# Nanobody variants against a bacterial DUF721 domain-containing protein

Target, a bacterial DUF721 domain-containing protein: MGIRFFKPEKGPEKIGDILSKLFVAKGWGRKQERLKLEKSWAEAAGEEYAEHTRVLVLKKGVLEVSVDSSALLQELTQYQKRPILTRLRKLLPASVLTDLRFKYGKAK

Starting nanobody binder, numbered sequentially along the chain: EVQLVESGGGLVQAGGSLGLSCSASGLILSQTITGWYRQAPGKQREFVARIFRAGYIEYADTVKGRFTISRDNAKNTVYLQMNSLKPEDTAVYYCSSRGTNQPRYWGQGTLVTVSS

Predicted structure:
Amino acid sequence: MGIRFFKPEKGPEKIGDILSKLFVAKGWGRKQERLKLEKSWAEAAGEEYAEHTRVLVLKKGVLEVSVDSSALLQELTQYQKRPILTRLRKLLPASVLTDLRFKYGKAK
Amino acid sequence: EVQLVESGGGLVQAGGSLGLSCSASGLILSQTITGWYRQAPGKQREFVARIFRAGYIEYADTVKGRFTISRDNAKNTVYLQMNSLKPEDTAVYYCSSRGTNQPRYWGQGTLVTVSS
């Protein structure tokens, strides 16, 4: 068989370099996305609530947040969910936020 | 126009008590997070106490057991009862309130001086 496929310009070193850059980029990207999410949460919720909350995960448009007080969890759910979500959508337009979910848990 | 007006500051001896009030106009305090902050000369402003919309209350560790925050919804007023006062409690005390979709408002402050 005389057909040679064009080899990548870079051999095993290029493949390892590509994978290394991908890992760094994914790690940096997730870190940057997490930091932006945490900052946006604090800005949208305000410092008083932020001190009692921790962002857990954003999955399928739902931001999950832990709240370290059952009284504050009830207050956030009853009074603050919609206003905070509205502010979050303005701060994170690319994230397509649809809902907030609060659960009792550690804030730190 | 929103106004927060503190009153009740003054000179008191160590071990004494003092009550502060914060009256609001243009803002319904029962629909806000309202609290007290203080600033001593040469120091940063620090949190003292706050009451959340549904009545959850939070204190700085340095005042727990000595200070009591309360809210009278009918008078649209928040109070800070300060007992067992110490010289290190000497500061200008500020009322601050923040409602949903509202900026944070500050009063002009009331001076509390605790002498030895």

All structures and effects on binding described here come from computation, not experiment.

## 1. R50->I/R53->T

In the binder's CDR2, R50 lies against target E48 and forms a salt bridge with E51. Binder R53 touches target Y79 and makes a backbone hydrogen bond to E75. The pair is predicted to hurt binding, so the starting design remains the incumbent. T53 adds a hydrogen bond to E75 but leaves Y79, while I50 keeps only the E48 contact. Either the lost salt bridge or the reduced packing could be responsible.

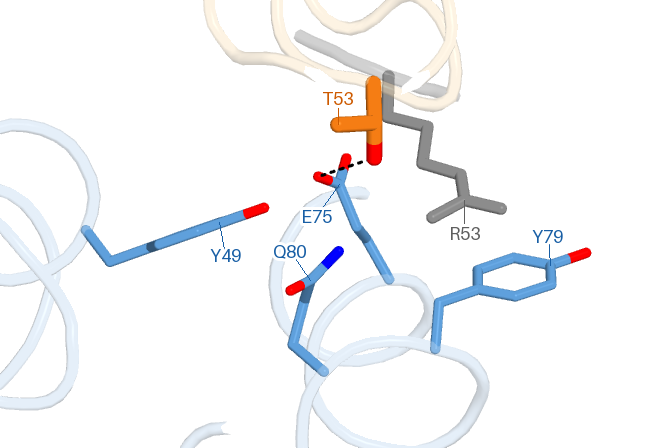
R53->T, with the old side chain in gray, the new one in orange and target Y49, E75, Y79 and Q80 in blue. In every panel, a dashed line is a polar contact in that particular model; the text goes by what most predictions agree on, which may be fewer bonds.

## 2. A54->V

Binder A54, in CDR2, meets only target E75, through packing and a backbone hydrogen bond. A54->V is a predicted gain for binding and is carried forward. Valine keeps both interactions and reaches target A71 and Y79, while binder R53 settles against E75. The added methyl groups probably fill space along the target helix that alanine leaves empty.

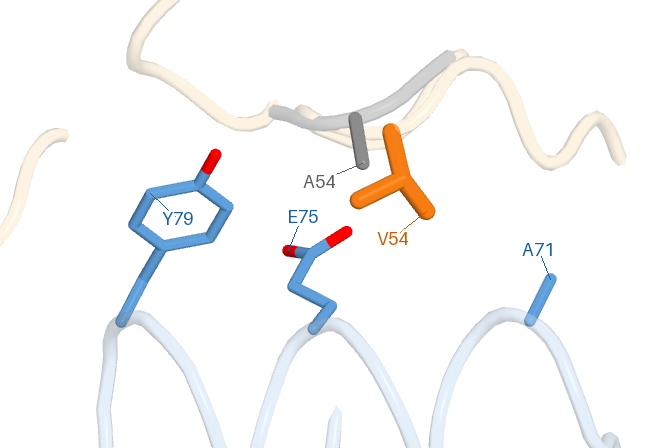
A54->V beside target A71, E75 and Y79.

## 3. Y56->H/N101->D

Binder Y56, in CDR2, covers target H52, S69, A71 and L72, and N101, in CDR3, hydrogen-bonds to target R87. With these mutations, the binder's modelled hold loosens, and the incumbent stays. D101 forms a salt bridge with R87, but H56 retains only L72. The packing lost with the smaller ring likely outweighs any benefit from the charge pair.

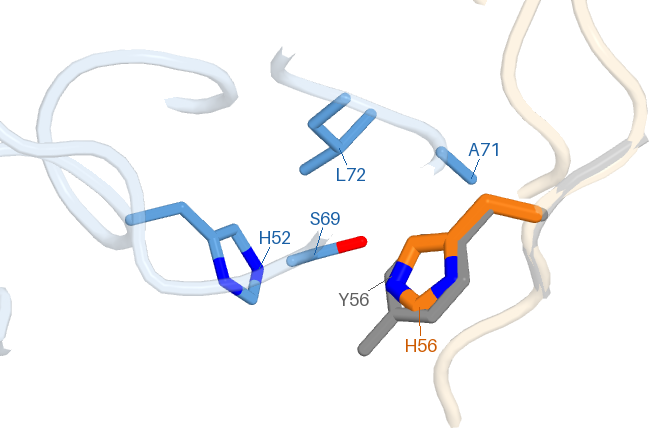
Y56->H near target H52, S69, A71 and L72, with the old binder laid onto the new pose.

## 4. R53->I/N101->D

Binder R53 rests against target E75 and Y79, with a backbone hydrogen bond to E75, and binder N101 hydrogen-bonds to target R87. Swapping in both mutations yields a stronger predicted binder, which becomes the incumbent. I53 preserves the arginine's contacts, and D101 again pairs with R87. A compact hydrophobic residue may suit the Y79 ring, and the salt bridge may help, but neither mutation is tested alone.

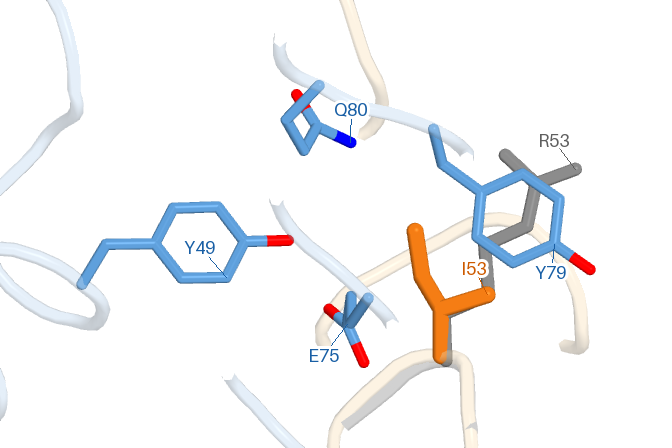
R53->I among target Y49, E75, Y79 and Q80.

## 5. I57->T/E58->D/R104->D

In CDR2, I57 has no lasting target contact, while E58 touches and hydrogen-bonds to target H52, near the like-charged E51. In CDR3, R104 forms a salt bridge with target E48. Much weaker binding is computed for this variant, which is discarded. None of the new residues engages the target steadily, and binder V54 and Y56 lose target Y79 and A71, respectively. Charge reversal beside E48 and the loss of the H52 bond are both plausible causes.

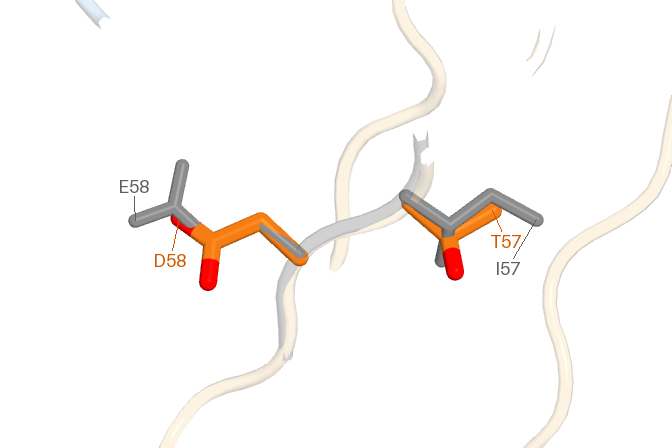
I57->T/E58->D, with the old binder laid onto the new pose and no target residue near enough to draw.

## 6. I33->T/Q102->M

Binder I33, in CDR1, sits against target E48 and Y49, whereas Q102, in CDR3, has no consistent partner. In the prediction, the pair hurts binding, and the incumbent stands. T33 loses Y49, and M102 remains unengaged. Binder R98 also loses a hydrogen bond to the backbone of target A45, although binder T100 gains a backbone bond to target R87. Threonine is probably too small and polar to cover Y49.

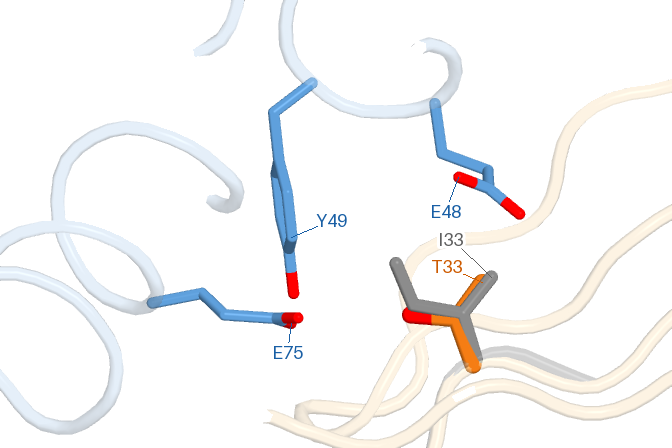
I33->T with target E48, Y49 and E75.

## 7. V54->I/Y56->T

Binder V54 contacts target A71, E75 and Y79, and binder Y56 spans target H52, S69, A71 and L72. With both replaced, the predicted grip slackens, and neither mutation is kept. I54 gives up A71, T56 reaches only A71 and L72, and binder I53 parts from Y79. Thinner packing across CDR2 is the likely cost, since threonine cannot cover the area of an aromatic ring.

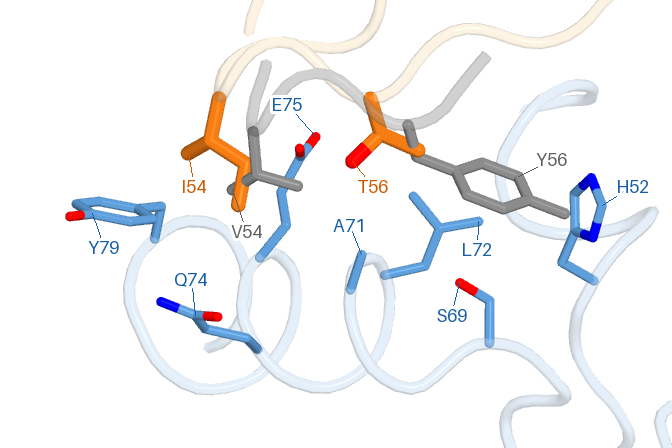
V54->I/Y56->T with target H52, S69, A71, L72, Q74, E75 and Y79.

## 8. R50->L/Y56->L

Binder R50 touches target E48 and pairs with E51, while binder Y56 lies across target H52, S69, A71 and L72. Putting leucine at both positions is a large predicted loss for binding, and the incumbent is retained. L50 keeps only E48 and L56 only L72. Farther away, binder T100 loses its hydrogen bond to target Q80. Leucine supplies neither a charge nor a broad ring, and the two deficits may add up.

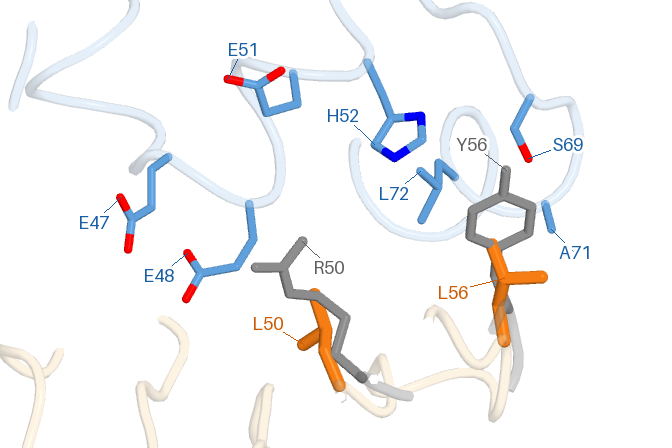
R50->L/Y56->L with target E47, E48, E51, H52, S69, A71 and L72.

## 9. V54->I

Binder V54, which contacts target A71, E75 and Y79, is now mutated alone. The variant is expected to bind about as well as the incumbent, so valine stays. I54 keeps A71 and E75, including the backbone hydrogen bond, and trades Y79 for target Q74. The site appears to accept either branched residue, which points to Y56->T as the liability in variant 7.

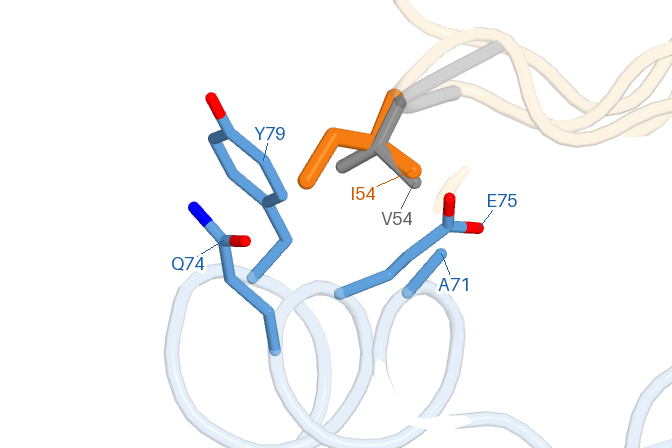
V54->I beside target A71, Q74, E75 and Y79.

## 10. I33->H/R50->V

Binder I33 leans on target E48 and Y49, and binder R50 touches target E48 while bridging to E51. Computed binding is far weaker for this pair, which is dropped. H33 keeps both of isoleucine's partners, but V50 has no stable contact. In CDR3, R98 loses target A45, and T100 loses target Q80 and P83. Every variant lacking R50 fares worse, suggesting that its reach and charge matter, though each carries a second mutation.

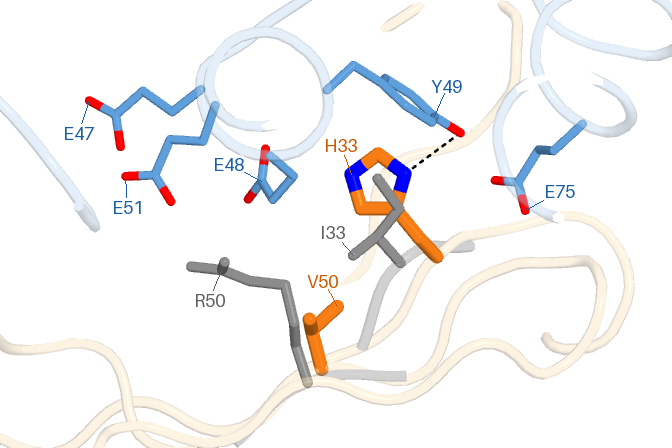
I33->H/R50->V with target E47, E48, Y49, E51 and E75.

## 11. T100->N/R104->L

In CDR3, T100 hydrogen-bonds to target Q80 and touches P83, and R104 pairs with target E48. Together, the mutations neither help nor hurt predicted binding appreciably, and the incumbent stays. N100 makes a backbone hydrogen bond to target R87, L104 only grazes E48, and binder D101 loses its salt bridge. New packing, of binder R98 against E48 and binder Q102 against R87, may offset the losses.

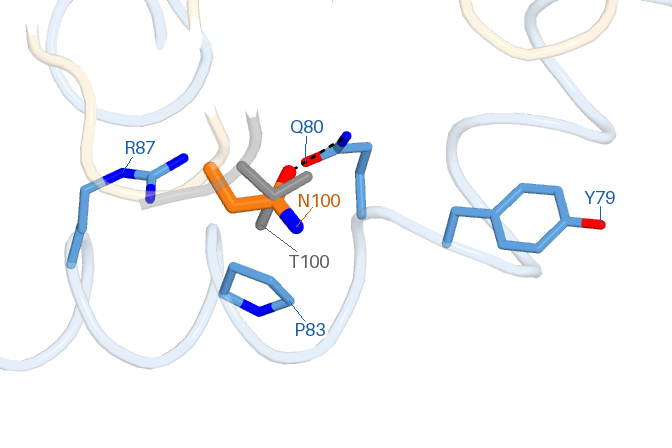
T100->N near target Y79, Q80, P83 and R87.

## 12. E58->D/Q102->M/R104->D

Binder E58 touches and hydrogen-bonds to target H52, binder Q102 has no regular partner, and binder R104 bridges to target E48. The combination is a predicted loss for binding and is not adopted. D58 preserves the H52 interactions this time, while M102 and D104 make no persistent contact. The likeliest cause is the replacement of a salt bridge with a negative charge near an acidic surface.

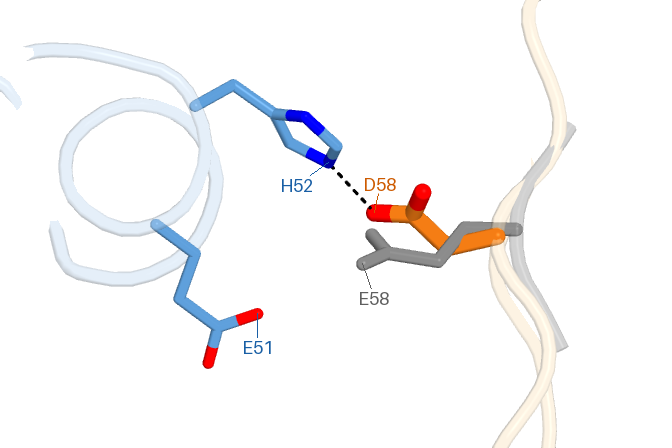
E58->D beside target E51 and H52.

## 13. E58->D/G99->D/Q102->M

Binder E58 engages target H52 close to E51, while G99 and Q102, in CDR3, make no sustained contact. With these mutations, the modelled hold tightens, and the variant becomes the incumbent. D99 hydrogen-bonds to target Q80, D58 keeps H52, and M102 stays unengaged. Binder F52, R98 and T100 gain packing against target H52, E48 and I84, respectively, though binder V54 loses target Y79 and binder D101 its salt bridge. Since variant 12 shares two of these mutations, adding D99, keeping R104, or both probably explains the difference between them.

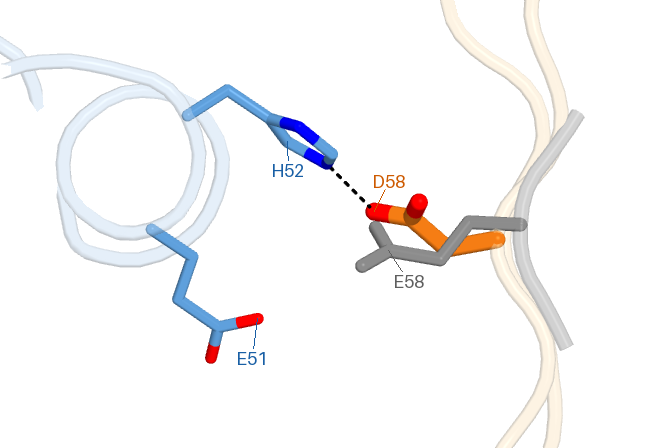
E58->D with target E51 and H52.

## 14. R98->L/R104->E

Binder R98 forms a salt bridge with target E48 and hydrogen-bonds to the A45 backbone, near the like-charged R87. Binder R104 now pairs with both target E47 and E48. These swaps give a far weaker predicted binder, and the incumbent stands. The variant cannot be placed reliably on the target, so its contacts offer no explanation. Removing two positive charges and adding a negative one plausibly undermines attraction to the acidic patch.

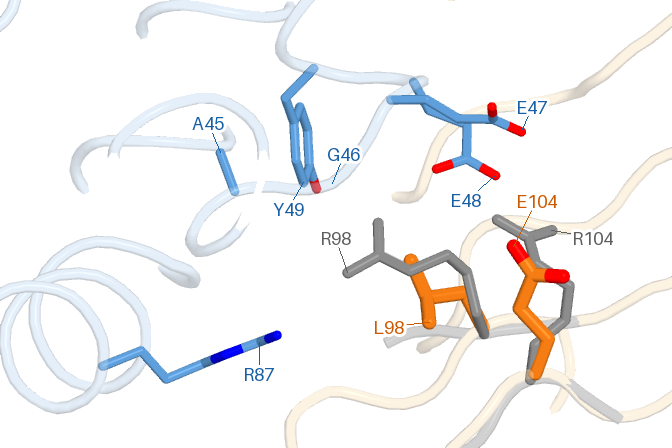
R98->L/R104->E laid onto the earlier design's pose, near target A45, G46, E47, E48, Y49 and R87.

## 15. R104->N

Binder R104, the salt-bridge partner of target E47 and E48, is replaced alone. The computation gives much weaker binding, so arginine stays. N104 finds no steady partner, and binder F52, R98 and D99 lose their recently gained contacts with target H52, E48 and Q80. The arginine appears to anchor CDR3 in this incumbent. Variant 11 tolerates leucine here alongside T100->N, so the cost probably depends on the replacement and the surrounding loop.

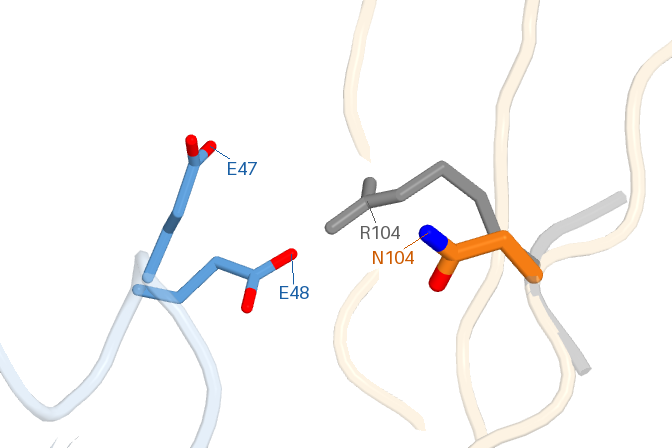
R104->N beside target E47 and E48.

## 16. Y56->H/R98->F

Binder Y56 covers target H52, S69, A71 and L72, and binder R98 holds target E48 and the A45 backbone. The pair is predicted to hurt binding severely and is rejected. No dependable pose emerges from which to read new contacts. Histidine may again shrink the CDR2 footprint, as in variant 3, while phenylalanine cannot form arginine's salt bridge.

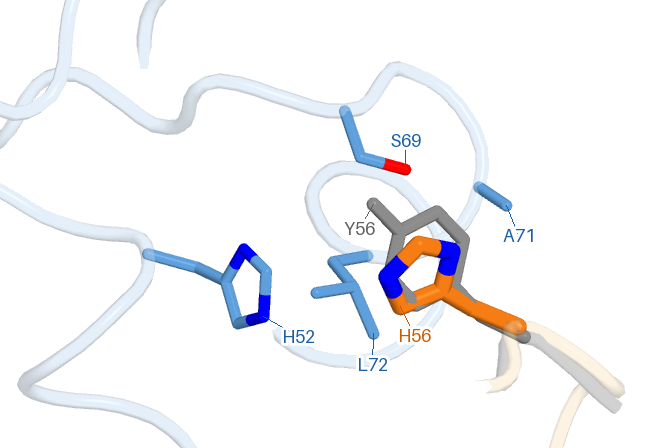
Y56->H laid onto the earlier design's pose, near target H52, S69, A71 and L72.

## Final design and target preferences

Variant 13 is the best design overall, with far better predicted binding than the start and a confidently modelled interface. It carries R53->I/A54->V/E58->D/G99->D/N101->D/Q102->M.

Final sequence: EVQLVESGGGLVQAGGSLGLSCSASGLILSQTITGWYRQAPGKQREFVARIFIVGYIDYADTVKGRFTISRDNAKNTVYLQMNSLKPEDTAVYYCSSRDTDMPRYWGQGTLVTVSS

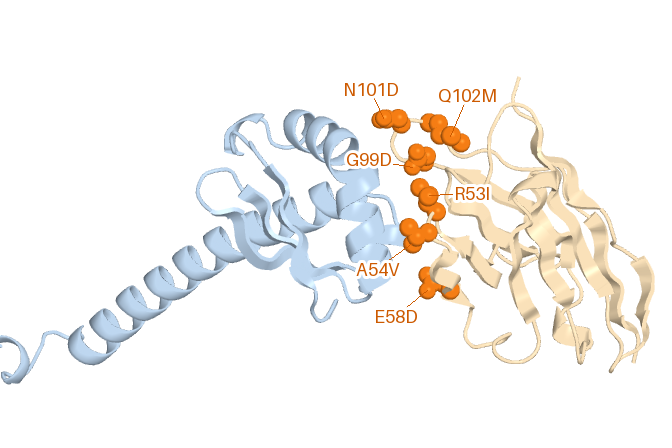
The final complex, with the target in pale blue, the binder in pale orange and side chains that differ from the start as orange spheres.

The predictions favor long, positively charged side chains facing the target's acidic E47, E48 and E51, supplied by binder R50, R98 and R104. Only R104 is tested alone.

They also favor broad hydrophobic and aromatic packing. Binder I33 and the unvaried F52 cover target E48 and Y49, binder I53 meets target E75 and Y79, and binder Y56 spans target H52, S69, A71 and L72. At binder position 54, valine improves on alanine, and isoleucine does about as well as valine.

Short polar residues fit where they have hydrogen-bond partners: binder D58 with target H52, and binder D99 and T100 with target Q80. Their individual contributions are unresolved, as are those of binder D101 and M102, which end without steady contacts.

On these predictions, a design should avoid acidic residues or asparagine at binder position 104, uncharged replacements at 50 and 98, smaller side chains at 56, and polar ones at 33, although most of this evidence comes from combined mutations.